Engineer: The target is the Coenzyme Q-binding protein COQ10 START domain-containing protein from Nitrosopumilales: MPKFSLERIIDAKRESVYNIFSDFENFPKLFPQHFPSIRVRSVRNNISVVEEYLRLGDKEFLIMAKHVSNSPTSHDVFVIGGDAKGSIFKEKFLELEKGTKVMVEVDFKIKGKLKISSLFGKNTYEQDYGKILDDFVKNAEN

The starting binder is a nanobody, numbered sequentially along its chain: QVQLVESGGGLVQPGRSLRLSCAASGYNFSILELAWYRQAPGKQRELVASIDRDDSTNYADSVKGRFTISRDNGKNTVYLQMNSLKPEDTAVYYCNVFFLDYWGQGTQVTVSS

Predicted complex (target, then binder):
Amino acid sequence: MPKFSLERIIDAKRESVYNIFSDFENFPKLFPQHFPSIRVRSVRNNISVVEEYLRLGDKEFLIMAKHVSNSPTSHDVFVIGGDAKGSIFKEKFLELEKGTKVMVEVDFKIKGKLKISSLFGKNTYEQDYGKILDDFVKNAEN
Amino acid sequence: QVQLVESGGGLVQPGRSLRLSCAASGYNFSILELAWYRQAPGKQRELVASIDRDDSTNYADSVKGRFTISRDNGKNTVYLQMNSLKPEDTAVYYCNVFFLDYWGQGTQVTVSS
Repeated sequence: MPKFSLERIIDAKRESVYNIFSDFENFPKLFPQHFPSIRVRSVRNNISVVEEYLRLGDKEFLIMAKHVSNSPTSHDVFVIGGDAKGSIFKEKFLELEKGTKVMVEVDFKIKGKLKISSLFGKNTYEQDYGKILDDFVKNAEN
Repeated sequence: QVQLVESGGGLVQPGRSLRLSCAASGYNFSILELAWYRQAPGKQRELVASIDRDDSTNYADSVKGRFTISRDNGKNTVYLQMNSLKPEDTAVYYCNVFFLDYWGQGTQVTVSS
């Protein structure tokens, strides 16, 4: 099971960074190479259930995810169905004197049919997720 | 909101069979783990059977060998075939997506002479 943490420092105010990272309905427009399709299935308070396609490198995942948003400090994603069921993505947003620190913790659960080579020390998922994170950073600094 | 609609309940004699159906709009059932739960009066809701994306199944001990869960992804529907029904099976039956806290009205099953 790949488990990793990533950090980025973003030259933008926390509220602005949070809005970019949590606006998942716009992900297919902004980041179609990573999120080809997003469909919101339900919204209740700060919780959304979302059917989404996620590309990590050359792999595509179809997932049903529960998004829990606590603006402007955290956005947590719990995969409740599909290819990576049981995966957890936790995003924390820390206000800095200048800019914002985004800390991402990933517990990625991958079944055998999706190749689990990262369980043998290959870290392609962390690198591929880092590329997604880099694109978000670029967008947030515009 | 997604709506989950259970049907097929009724009043039957012990030893008889019923087939429950659950249809949903708004969710892609083919990628979800689906389940049947039941709740008898004054008791907590309990898991009866589940079917995962790969068609692997799990059953409560009280229903093993008598109940069969299945699904038809083309119809976005999950089924519960209930054979050899006992009075203890009397309950409101609900379908649901595993870990999702959205419940429909359910369908009443009553097993009585």

All structures and binding effects here come from computed models of the complex, not from measurement.

What comes of the first step, isoleucine in place of Leu34 in the binder's CDR1?

Analyst: It is predicted to weaken binding. The mutation keeps a hydrophobic side chain and moves its branch nearer the backbone, but neither design can be placed reliably on the target, so no contact explains the difference. The start remains the reference, the best design so far, on which each step builds.

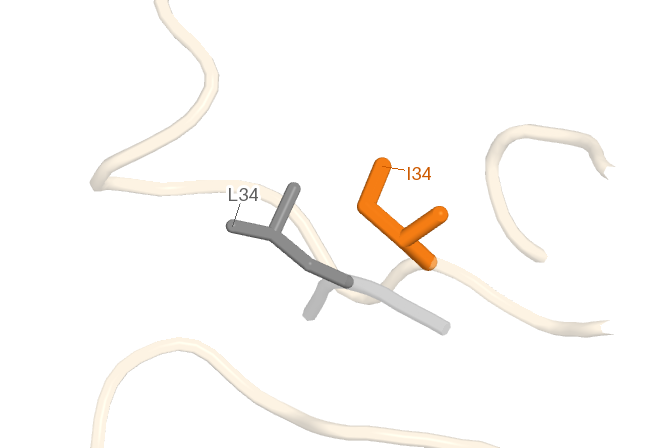
Isoleucine in place of Leu34, with the old side chain gray and the new one orange; target residues, blue in the close-ups, are too distant to appear here. The close-ups each come from a single predicted structure, whose polar contacts are dashed; the text follows the consensus of the predictions, so the two can differ.

Engineer: What about aspartate in place of Glu33 in CDR1, with asparagine in place of Leu100 in CDR3?

Analyst: The pair underperforms in silico. One mutation shortens an acidic side chain and the other makes a hydrophobic position polar. With the binding geometry still uncertain, neither can be singled out.

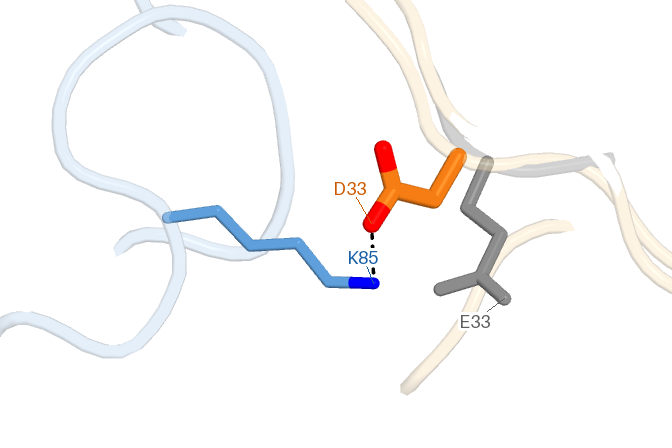
Aspartate in place of Glu33, shown with target Lys85.

Engineer: And valine in place of Tyr27, in CDR1?

Analyst: Predicted binding is reduced. Valine gives up an aromatic ring and a hydroxyl, though neither model is settled enough to show what those groups touch.

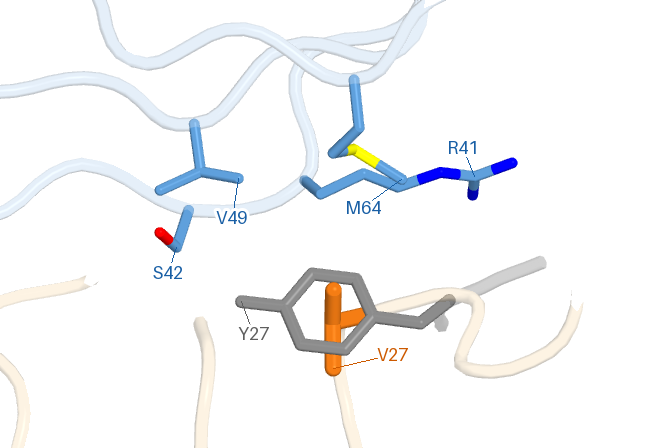
Valine in place of Tyr27, with target Arg41, Ser42, Val49 and Met64.

Engineer: How does serine in place of Tyr27 fare alongside serine in place of Tyr102 in CDR3?

Analyst: That design is a poorer predicted binder. Serine keeps a hydroxyl at each position but removes both rings. Lost aromatic surface may be the cost, although there is no dependable docking to support that reading.

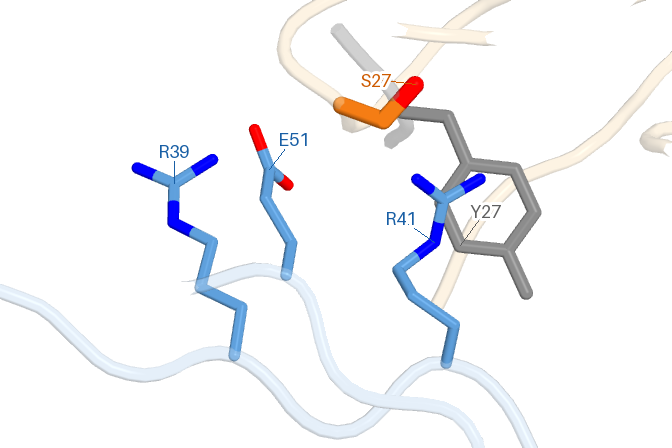
Serine in place of Tyr27, with the old binder laid onto the new pose near target Arg39, Arg41 and Glu51.

Engineer: What does glutamine in place of Gly26 do in CDR1?

Analyst: It is predicted to strengthen binding, and this design becomes the reference. The nanobody now takes up a credible position on the target, with Gln26 just brushing target Arg41. So light a contact hardly explains the gain. Glycine is unusually flexible, so replacing it may steady the loop, but that is an inference.

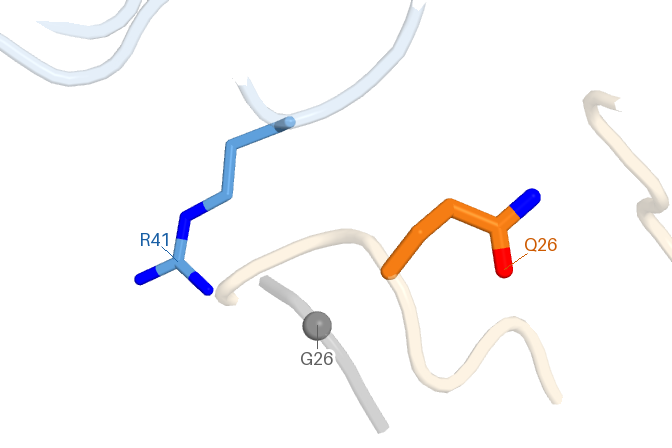
Glutamine in place of Gly26, beside target Arg41.

Engineer: And valine in place of Phe98, in CDR3?

Analyst: The modelled interface improves, so Val98 joins Gln26 in the reference. Both phenylalanine and valine only graze target Ile80, which leaves the result unexplained by their contacts. The smaller side chain might simply fit better at the base of the loop.

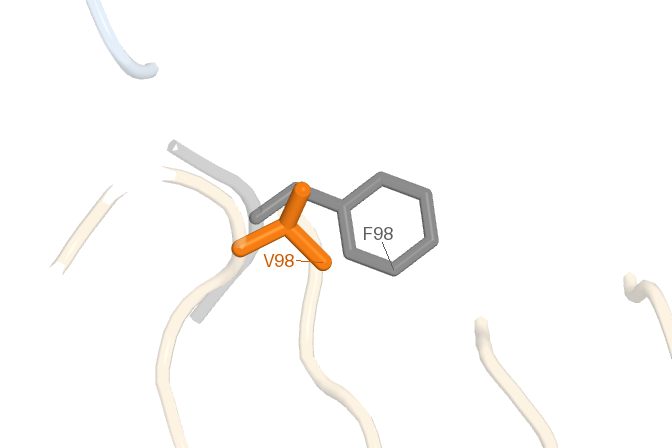
Valine in place of Phe98, with no target residue near enough to draw.

Engineer: What happens with proline in place of Gln26 and alanine in place of Tyr27?

Analyst: Predicted binding is sharply reduced. In the current reference, the backbone of Gln26 hydrogen-bonds to target Arg41, while Tyr27 lies against target Arg41, Ser42 and Val49 and hydrogen-bonds to Ser42. Pro26 makes no consistent contact, and Ala27 only skims target Arg41 and Met64. Further along CDR1, Leu32 loses its packing against target Ile80. Tyrosine suits this partly polar strand surface because it offers both a broad ring and hydrogen bonding, but proline's rigid backbone could share the blame.

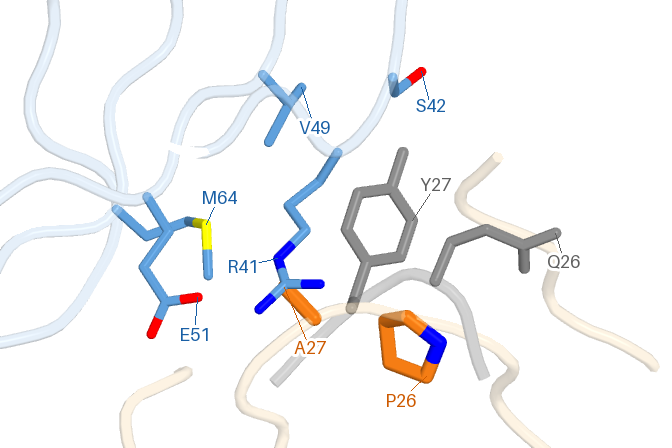
Alanine in place of Tyr27 and proline in place of Gln26, with target Arg41, Ser42, Val49, Glu51 and Met64.

Engineer: How about aspartate in place of Asn28, also in CDR1?

Analyst: The modelled interface deteriorates. Asn28 hydrogen-bonds to target Glu51, whereas aspartate puts a negative charge close to that carboxylate. The two side chains are nearly the same shape, so the likely cause is the exchange of a hydrogen-bond donor for a repelling charge.

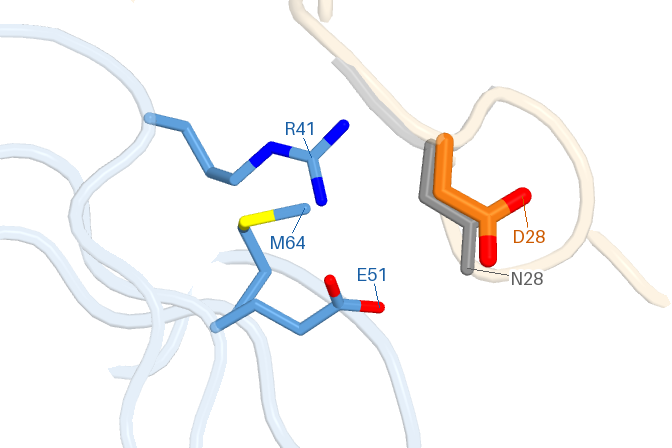
Aspartate in place of Asn28, with target Arg41, Glu51 and Met64.

Engineer: And lysine in place of Asn28, together with aspartate in place of Leu100?

Analyst: This is a much poorer predicted binder. In the reference, Asn28 bonds to target Glu51 and Leu100 lightly touches target Val49 and Lys66, but the variant has no reliable placement at all. Lysine could in principle pair with glutamate, yet it is long, and target Arg41 is nearby. The new charge in CDR3 could equally be responsible.

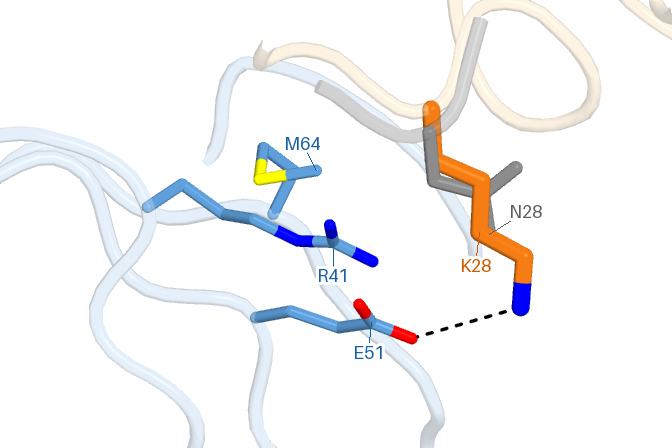
Lysine in place of Asn28, with target Arg41, Glu51 and Met64.

Engineer: What of phenylalanine in place of Ile31 in CDR1, with leucine in place of Phe99 in CDR3?

Analyst: Together they are predicted to weaken binding greatly. Ile31 nestles against target Leu62, Met64 and Gly82, and its backbone hydrogen-bonds to that of Gly82. Phe31 keeps the bond but packs only against Leu62. Leu99 still meets target Ile80, yet lacks the backbone hydrogen bond that Phe99 makes to target Lys66. The bond from binder Asn28 to target Glu51 also disappears. This suggests that the loops sit less snugly, without showing which mutation is the cause.

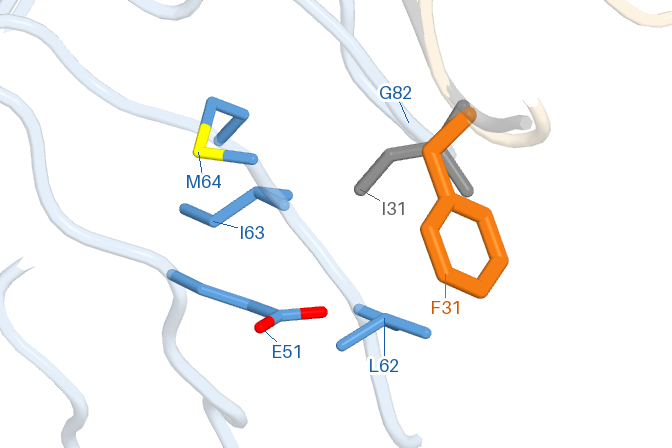
Phenylalanine in place of Ile31, with target Glu51, Leu62, Ile63, Met64 and Gly82.

Engineer: What does threonine in place of Asn28 do on its own?

Analyst: It underperforms by a wide margin in silico. Threonine still hydrogen-bonds to target Glu51, so the contacts do not account for the drop. Its branching next to the backbone may suit the loop poorly. Having a donor here is evidently not enough in these models, and Asn28 stays.

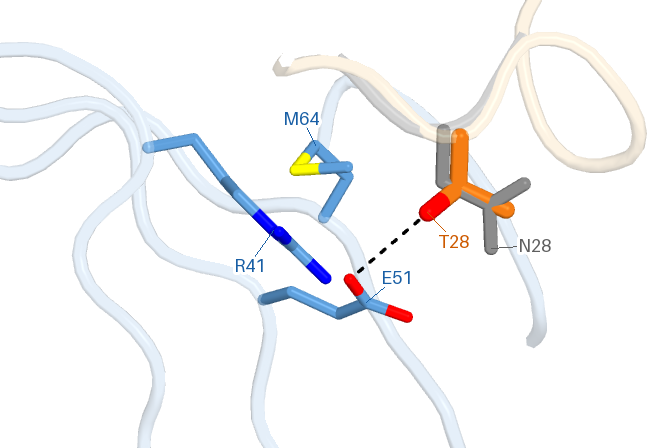
Threonine in place of Asn28, with target Arg41, Glu51 and Met64.

Engineer: And alanine in place of Leu100?

Analyst: Predicted binding is greatly reduced. Leu100 makes only glancing contact with target Val49 and Lys66, yet with alanine the nanobody no longer docks convincingly. Those contacts seem too slight to explain this, so leucine may help hold CDR3 in shape. A residue that hardly meets the target is not necessarily free to change.

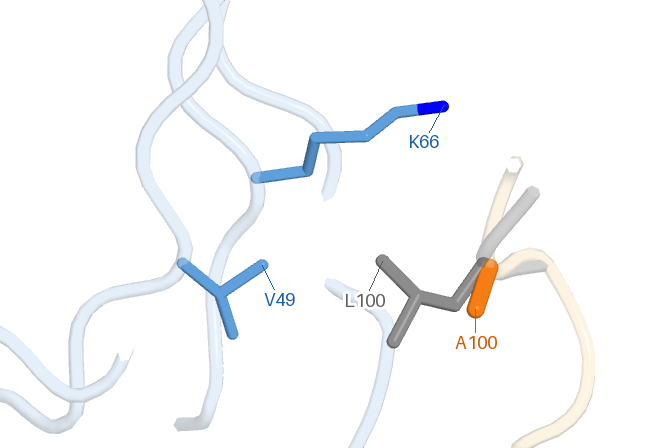
Alanine in place of Leu100, with target Val49 and Lys66.

Engineer: How does a step with tryptophan in place of Phe99 and phenylalanine in place of Tyr102 turn out?

Analyst: It outperforms the reference in silico, and both mutations are carried forward. Trp99 retains the backbone hydrogen bond to target Lys66 and the packing against Ile80, and its larger ring system also reaches target Lys85 and Gly86. Where Tyr102 rests against target Arg44 alone, Phe102 adds Ile47 and Val49. Dropping the hydroxyl plausibly lets the ring settle onto those hydrophobic side chains. Both positions gain contact, so neither can take sole credit.

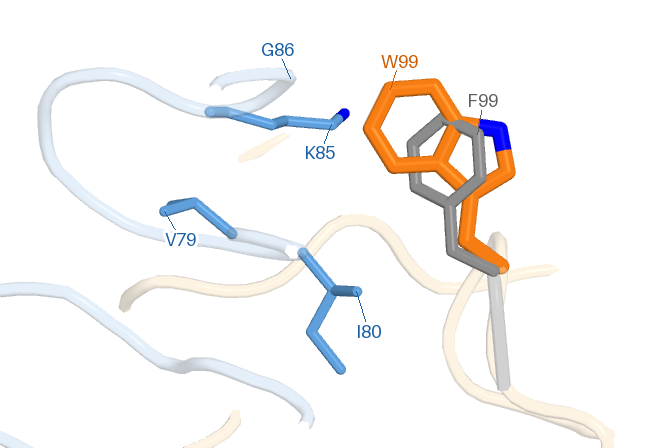
Tryptophan in place of Phe99, with target Val79, Ile80, Lys85 and Gly86.

Engineer: What about alanine in place of Arg53 in CDR2, with leucine in place of Phe102?

Analyst: The modelled interface deteriorates severely. In the reference, Arg53 leans on target Gly82 and forms a salt bridge with target Asp83, while Phe102 covers target Arg44, Ile47 and Val49. The variant cannot be positioned with confidence. Alanine cannot form a salt bridge and leucine lacks a flat aromatic face, and either loss may matter.

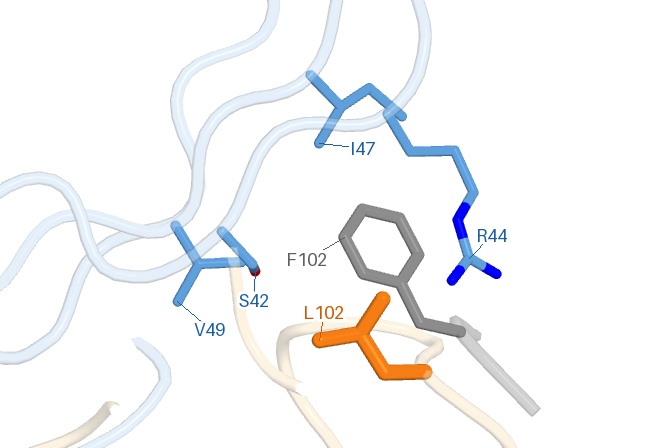
Leucine in place of Phe102, with the variant laid onto the earlier design's pose beside target Ser42, Arg44, Ile47 and Val49.

Engineer: And valine in place of Trp99?

Analyst: The result is a far poorer predicted binder. Valine keeps the contact with target Ile80 but loses Lys85, Gly86 and the backbone hydrogen bond to Lys66. Binder Phe102 also comes away from target Ile47. Both aromatic residues at position 99 support the Lys66 bond, while designs with leucine or valine lack it. A large ring may therefore help position the CDR3 backbone as well as supply packing.

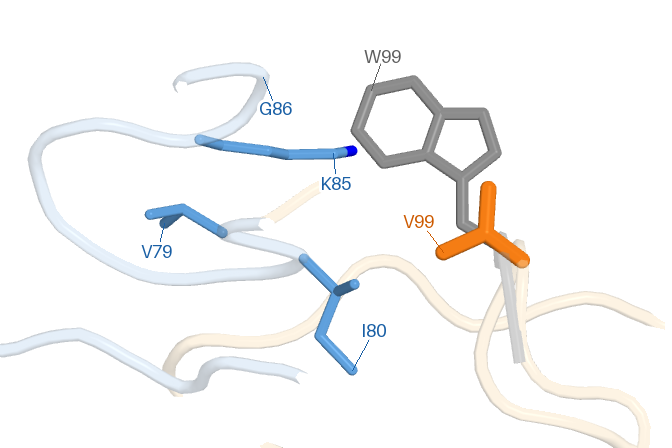
Valine in place of Trp99, with target Val79, Ile80, Lys85 and Gly86.

Engineer: What happens with valine in place of Tyr27 and aspartate in place of Asn28 together?

Analyst: They are predicted to weaken binding substantially, and the reference stands. Tyr27's packing and hydrogen bond around target Ser42, and Asn28's bond to target Glu51, give way to a model with no trustworthy binding geometry. Each mutation also underperforms alone in an earlier design, so both probably contribute.

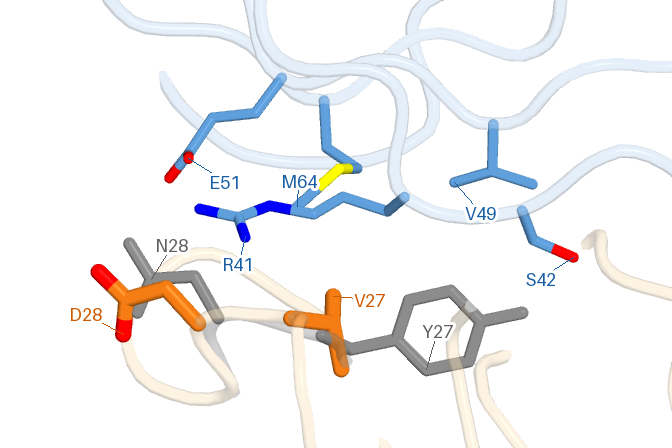
Valine in place of Tyr27 and aspartate in place of Asn28, with target Arg41, Ser42, Val49, Glu51 and Met64.

Engineer: Which design comes out best overall?

Analyst: The one with glutamine in place of Gly26, valine in place of Phe98, tryptophan in place of Phe99 and phenylalanine in place of Tyr102. It is a far better predicted binder than the start, although confidence in its modelled interface is only moderate.

Its sequence is: QVQLVESGGGLVQPGRSLRLSCAASQYNFSILELAWYRQAPGKQRELVASIDRDDSTNYADSVKGRFTISRDNGKNTVYLQMNSLKPEDTAVYYCNVVWLDFWGQGTQVTVSS

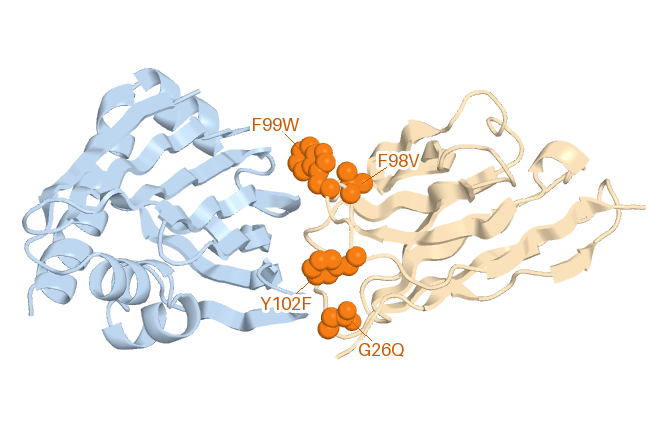
The whole final complex, with the target pale blue, the binder pale orange and the side chains that differ from the start as orange spheres.

Engineer: So what does this target want from a binder?

Analyst: The predictions favor aromatic and hydrophobic packing across the target's strands, supported by matched polar contacts. In CDR1, that means Tyr27 against target Arg41, Ser42 and Val49, and the neutral amide of Asn28 facing target Glu51. The aliphatic Ile31 and Leu32 cover target Leu62, Met64 and Ile80, with a backbone bond from Ile31 to target Gly82.

In CDR3, they favor a large aromatic at position 99, with tryptophan spanning target Ile80, Lys85 and Gly86, paired with phenylalanine at 102 over target Arg44, Ile47 and Val49. They also prefer glutamine to glycine at 26, valine to phenylalanine at 98, and leucine kept at 100, though these side chains touch little.

The target's loop is met by complementary charges: binder Glu33 and Asp52 form salt bridges with target Lys85, and binder Arg53 with target Asp83. No step isolates their contributions.

The predictions argue against trimming the rings at 27 and 99, shrinking Leu100, placing a negative charge beside target Glu51, or assuming that threonine can stand in for Asn28 because it keeps the hydrogen bond.